Biochemist: How does a nanobody grip a surface where greasy side chains lie among charged ones? That is the problem with this site on ferrous iron transport protein A.

The target sequence is: MSKRIVPLNCLPIGKKGKVVKLISEGIIRRRMLDIGLIPDTVVEAVQKSPSGDPTAYYIRGAVMALRSEEAGKILVEMA

The starting nanobody is: EVQLVESGGGLVQAGGSLRLSCAASGFISDNAVLTWYRQAPGKEREWVAAIVSGGITIYADSVKGRFTISRDNSKNTVYLQMNSLKPEDTAVYYCNVWRRGRDGRWEDYWGQGTQVTVSS

Structure prediction before any mutation:
Amino acid sequence: MSKRIVPLNCLPIGKKGKVVKLISEGIIRRRMLDIGLIPDTVVEAVQKSPSGDPTAYYIRGAVMALRSEEAGKILVEMA
Amino acid sequence: EVQLVESGGGLVQAGGSLRLSCAASGFISDNAVLTWYRQAPGKEREWVAAIVSGGITIYADSVKGRFTISRDNSKNTVYLQMNSLKPEDTAVYYCNVWRRGRDGRWEDYWGQGTQVTVSS
């Protein structure tokens, strides 16, 4: 199955992606790197909040909530 | 190895248009991430637009509706169509390719940039 690169906010609930790149710069980029969103890290989309945003993701053994605009700057490779 | 050459920059009046090109040497797979960044004097570099596999495009809020990123795989070239230009778009524009190399590691390639100047 061909691998596809998509923004993290397009990863369906229950699916996993492998981080490819953070396109953001500056403080936002540093924050995302600090929570473990480095290349080749596996991330799983777990659950949307009741309002539909933010979405909870498993990142390196922790659950983190990311808003759609934040997640949209994190590119992942789907299996 | 990939070498990137940007072109198409220049001086243009506000409201005008420019089309930037980024010609790549070497193969760029569909799985590469192709991004335009820009840097104005005295400011941090910022991302502008990205195109990823399947033709998915992502834009910075400041350029949505005005700029269009595209790629032509037959010419191994990435484009940035910039319309309704504003003085605040003045910057050096850089093409970036992020791709997986044959050894499985990610490779980062940058062009040398092309100057865009928008006069009021």

Structural biologist: It has to cover the target's Ile5, Pro7, Val20, Ile23 and Leu75 while accommodating Lys21, Glu25 and Asp40. Every structure and binding outcome here comes from computation, with nothing measured. Numbering runs sequentially along each chain, without an antibody scheme.

Biochemist: Take W106H, in the binder's CDR3, where the tryptophan rests on target Val20.

Structural biologist: It outperforms the starting design in silico by a wide margin and becomes the reference, the design that later changes build on. His106 keeps Val20 and adds a hydrogen bond to target Asp40, so a small polar ring probably suits this border between grease and charge. Elsewhere, binder Ser53 gains a main-chain hydrogen bond with target Ile5, while binder Arg45 loses its salt bridge to target Glu25.

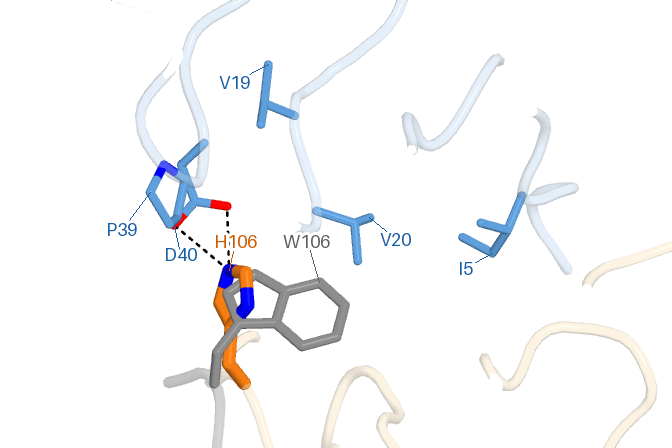
W106H beside Val20 and Asp40, with the old side chain gray, the new one orange and target residues blue. Dashes in these pictures mark polar contacts in a single prediction; the text goes by what most predictions agree on, which may be fewer bonds.

Biochemist: What about V33R with S53H? Val33 in CDR1 touches target Ile5 and Leu75. Ser53 in CDR2 lies against target Arg4 and hydrogen-bonds to the Ile5 backbone.

Structural biologist: The pair is predicted to be severely damaging, and no reliable binding geometry emerges. Putting a charge on a hydrophobic patch could be costly, as could losing the serine, but the effects can't be separated.

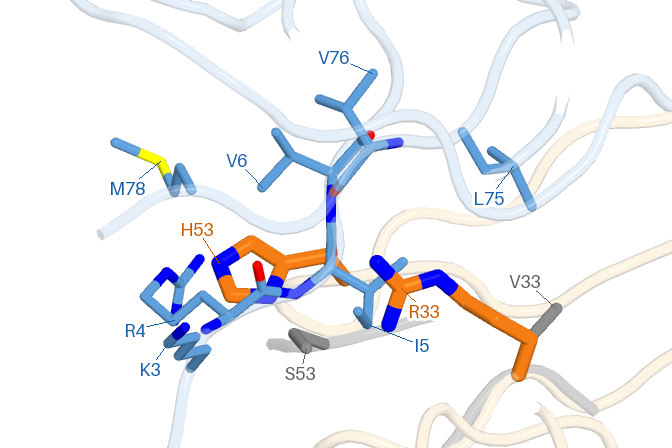
V33R and S53H laid onto the earlier design's pose, near target Arg4, Ile5 and Leu75.

Biochemist: And S53P alone, at that same contact with the Ile5 backbone?

Structural biologist: It underperforms badly in silico, with no dependable pose. Proline has neither a hydroxyl nor a backbone NH, so it plausibly cannot reproduce serine's hydrogen bonding.

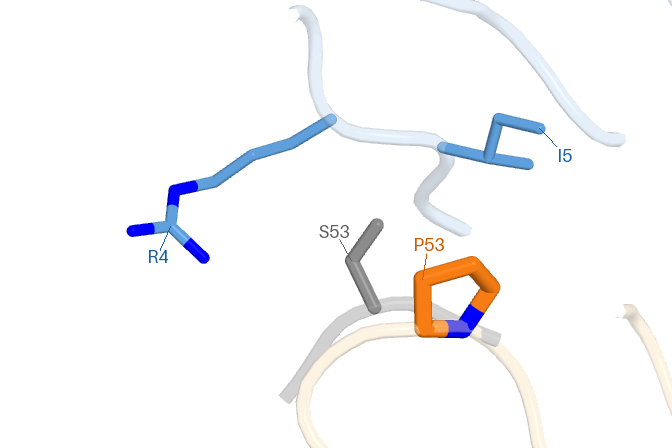
S53P beside target Arg4 and Ile5.

Biochemist: Suppose S53V comes with I58W. Ile58, also in CDR2, sits against target Pro7 and Ile23.

Structural biologist: Heavy damage is predicted, and the model cannot place the binder with confidence. Valine lacks the hydroxyl and tryptophan may be too bulky, though either could be responsible.

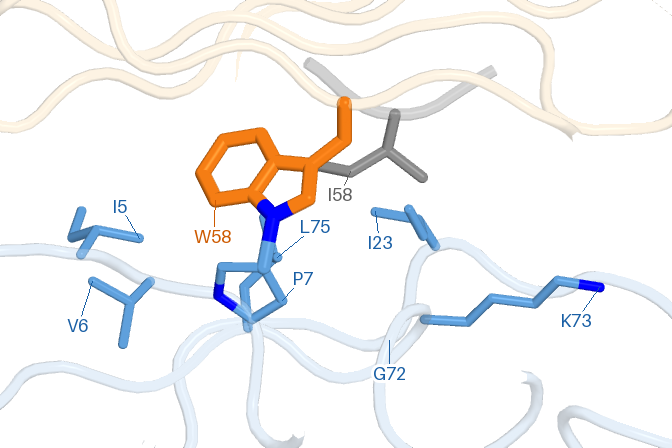
I58W near target Pro7, Ile23 and Leu75.

Biochemist: How does V52I fare? That CDR2 valine contacts target Ile5 and Leu75.

Structural biologist: It underperforms the reference in silico. Isoleucine keeps those contacts and reaches target Val6 and Pro7, but binder Ser53 loses its main-chain bond to Ile5, and binder Ile58 leaves Pro7. The extra methyl seems to displace its neighbours, so touching more of the target need not help.

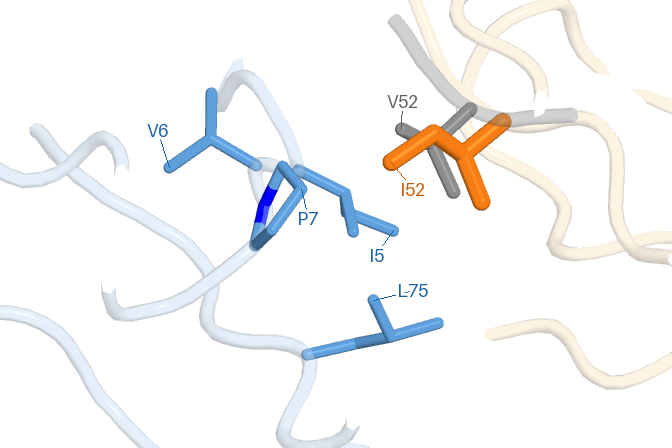
V52I among target Ile5, Val6, Pro7 and Leu75.

Biochemist: Consider W98F with H106W, both in CDR3. Trp98 covers target Ile5 and Val20, and His106 bonds to Asp40.

Structural biologist: This variant falls far behind in silico and has no trustworthy pose. It undoes the favorable histidine change. The smaller ring at 98 may also cover less hydrophobic surface, but its share of the loss is uncertain.

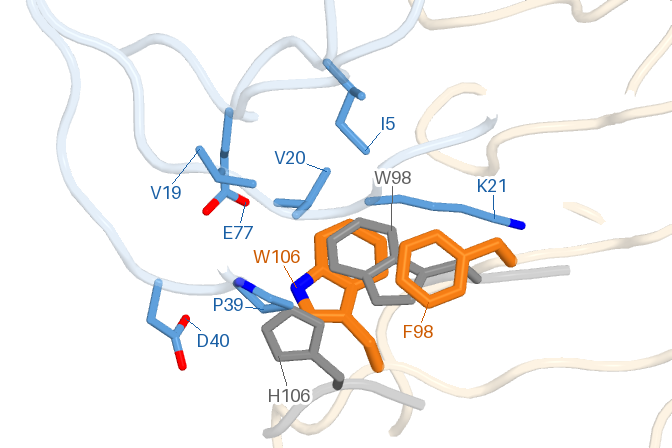
H106W and W98F near target Ile5, Val20 and Asp40.

Biochemist: What does S53R do in place of the serine bonded to target Ile5?

Structural biologist: It is predicted to be very damaging. Arginine hydrogen-bonds to target Ser2 but gives up the contacts with Arg4 and Ile5, and binder Trp47 loses a backbone hydrogen bond with target Glu25. Like the other replacements, it suggests that a small hydroxyl side chain fits best against this stretch of backbone.

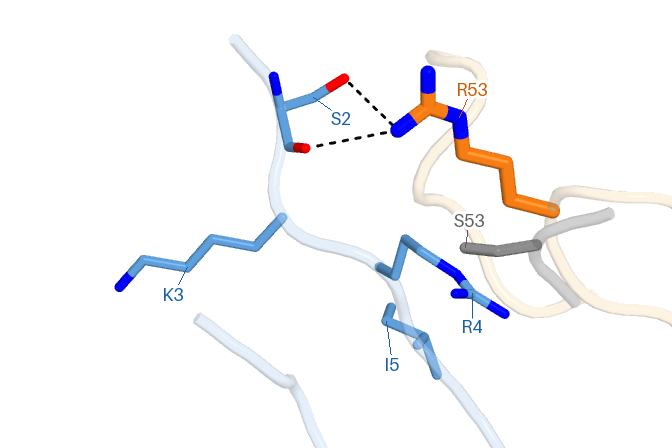
S53R beside target Ser2, Arg4 and Ile5.

Biochemist: And A50S with H106N? Ala50 in CDR2 only grazes target Ile23, while His106 spans Val20 and Asp40.

Structural biologist: Together they underperform sharply in silico, leaving the pose unresolved. Serine brings polarity to a greasy spot, and asparagine lacks histidine's ring. Either might matter.

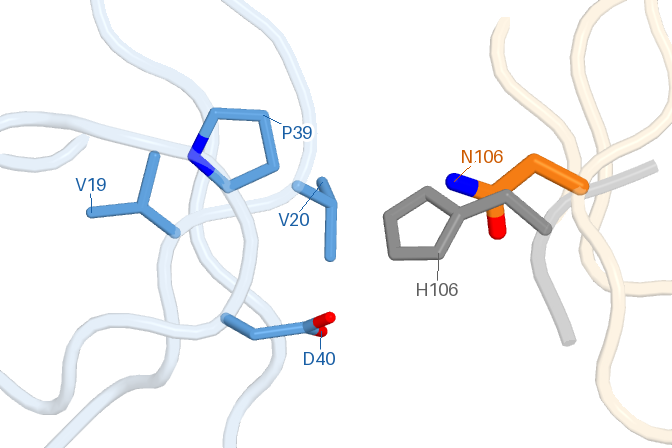
H106N near target Val20 and Asp40.

Biochemist: G54R replaces a CDR2 glycine that just brushes target Arg4.

Structural biologist: That is predicted to be tolerated, with essentially no difference, so the reference keeps glycine. The new arginine lies against Arg4, and the added contact may be offset by repulsion between like charges.

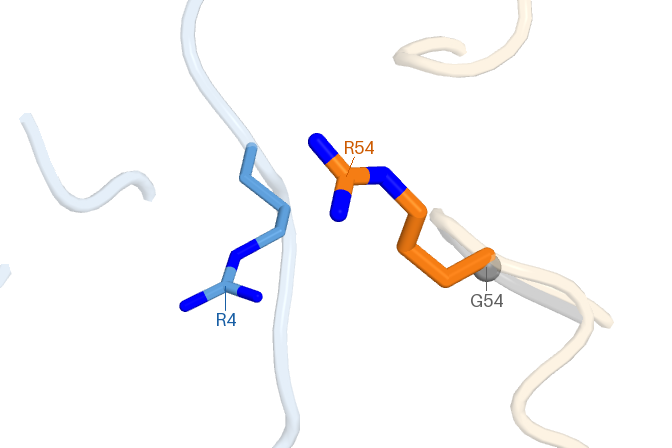
G54R beside target Arg4.

Biochemist: What of I58V, at the contact with target Pro7 and Ile23?

Structural biologist: The predicted damage is large, and no convincing pose remains. Isoleucine's extra carbon may be needed to bridge those two residues, although without a pose that is only an inference.

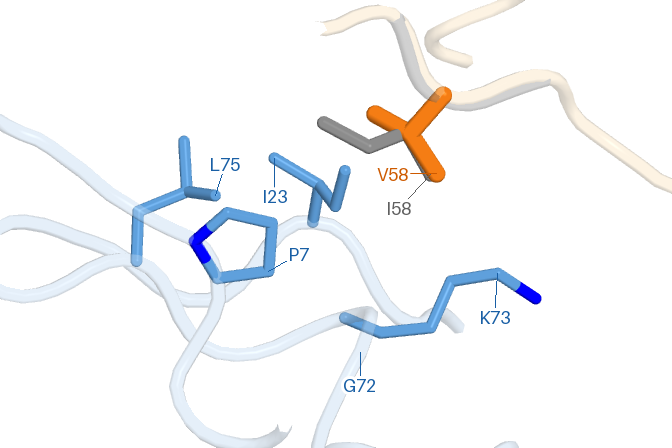
I58V laid onto the earlier design's pose, near target Pro7 and Ile23.

Biochemist: How about N96Y? This CDR3 asparagine hydrogen-bonds to target Lys21.

Structural biologist: In silico it greatly underperforms, and the binder's placement becomes uncertain. A compact amide can accept a hydrogen bond from lysine where a long aromatic side chain may not fit.

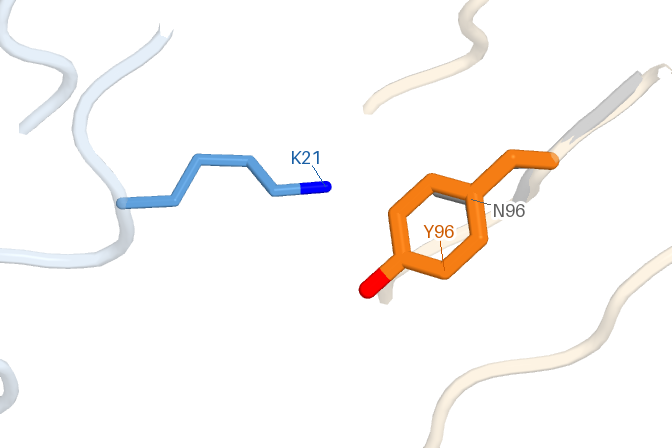
N96Y laid onto the earlier design's pose, beside target Lys21.

Biochemist: Take N31M with T35Q. Asn31 in CDR1 bonds to target Ser2 and touches Lys3, while Thr35 has no lasting target contact.

Structural biologist: The combination is predicted to be strongly damaging, again without a credible pose. Methionine would forfeit the hydrogen bond, and glutamine might disturb the binder's own packing. Neither can be singled out.

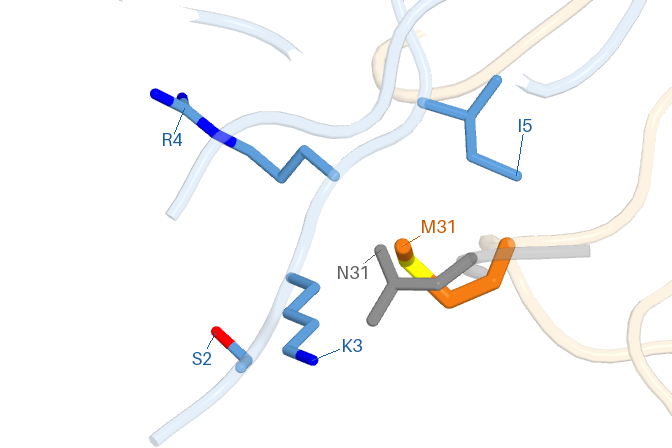
N31M near target Ser2 and Lys3.

Biochemist: And G55D, at a CDR2 glycine with no consistent target contact?

Structural biologist: It is predicted to be advantageous, and this variant becomes the reference. Asp55 makes no consistent contact either, so the contacts don't explain the gain. An effect on loop shape or overall charge is possible.

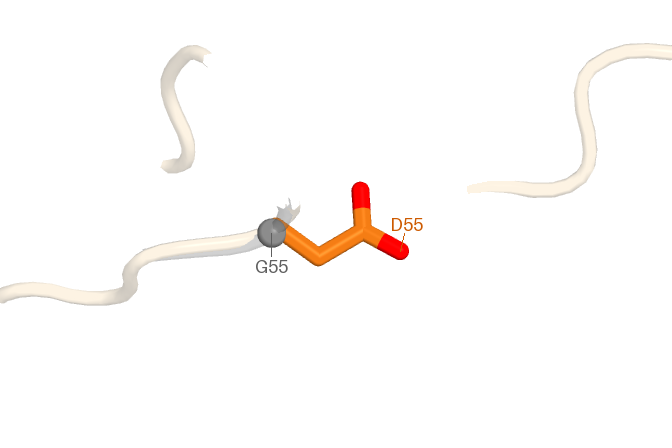
G55D, with no target residue close enough to be drawn.

Biochemist: What happens with H106Y, where histidine meets target Val20 and Asp40?

Structural biologist: It underperforms the new reference in silico, by a lot. Tyrosine keeps Val20 but hydrogen-bonds to target Glu77 instead of Asp40. Binder Asp61 gains a salt bridge with target Lys73, yet binder Asn96 lets go of Lys21, and binder Asn31 of Ser2 and Lys3. Histidine's size and its bond to Asp40 appear to suit this spot better than any alternative tried.

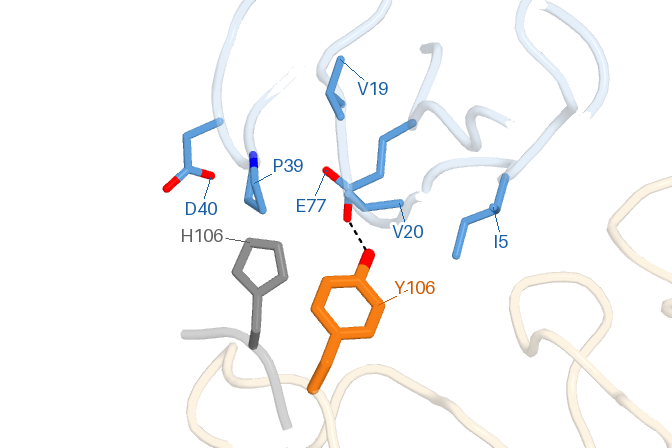
H106Y near target Val20, Asp40 and Glu77.

Biochemist: I56L swaps isomers at a CDR2 position resting on target Pro7.

Structural biologist: The prediction is that it is damaging. Leucine still touches Pro7, but binder Ser53 loses target Arg4, Asn31 loses Lys3, and Trp47 loses its backbone bond with Glu25. Despite some new contacts elsewhere, the different branching may shift the binder unfavorably.

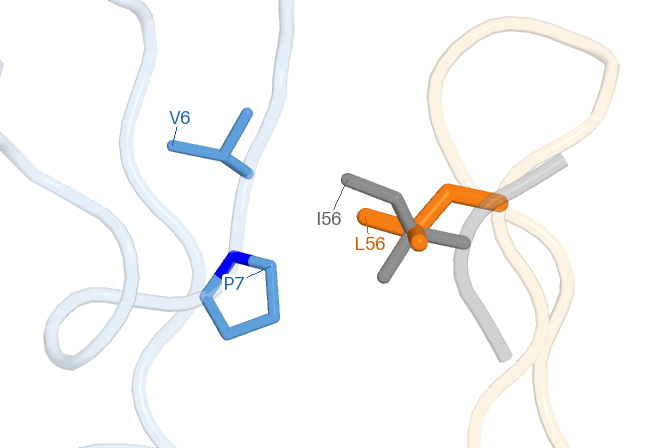
I56L beside target Val6 and Pro7.

Biochemist: And A32S with A50V? Ala32 in CDR1 has no stable target contact, and Ala50 scarcely reaches target Ile23.

Structural biologist: The pair outperforms the reference in silico and is carried forward. Val50 now sits properly against Ile23, while Ser32 still makes no stable contact. Filling a hydrophobic gap is a plausible reason, but neither change is tested alone.

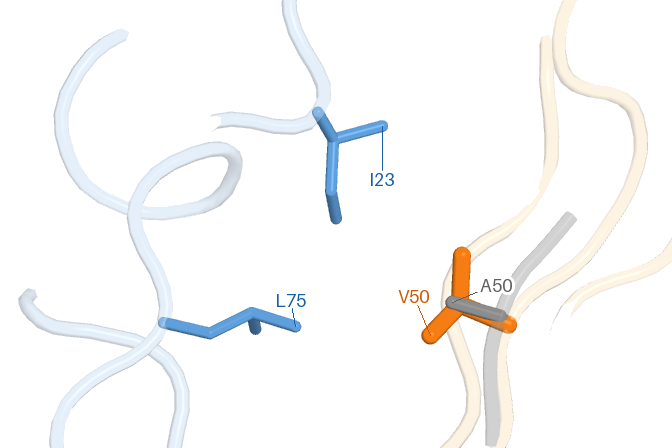
A50V near target Ile23 and Leu75.

Biochemist: Which design comes out best overall?

Structural biologist: That one, carrying A32S, A50V, G55D and W106H. It far outperforms the starting nanobody in silico, and its interface is predicted with confidence.

Its sequence is: EVQLVESGGGLVQAGGSLRLSCAASGFISDNSVLTWYRQAPGKEREWVAVIVSGDITIYADSVKGRFTISRDNSKNTVYLQMNSLKPEDTAVYYCNVWRRGRDGRHEDYWGQGTQVTVSS

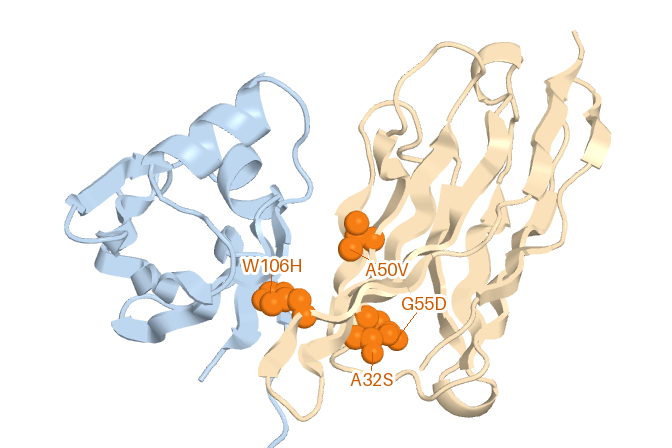
The final complex, with the target pale blue, the binder pale orange and the side chains that differ from the start as orange spheres.

Biochemist: So what does this target want from a binder?

Structural biologist: The predictions favor closely fitted hydrophobic side chains over the target's Ile5, Pro7, Ile23 and Leu75. The binder supplies Val33, Val50, Val52, Ile56 and Ile58, flanked by Trp47 on target Ile23 and Trp98 on target Ile5 and Val20. Shape matters, since even conservative swaps at 52, 56 and 58 are predicted to hurt.

Around that patch, they favor compact polar partners: binder Ser53 for the target's Ile5 backbone, Asn96 for Lys21 and His106 for Asp40. The final model also has salt bridges from binder Arg100 to target Asp40 and Glu77, and from binder Asp108 to target Lys21, though no variant tests them. Aspartate is preferred at 55 for reasons that remain unclear. The changes to avoid are replacing Ser53, shortening Ile58, and putting large aromatic rings at 96 or 106.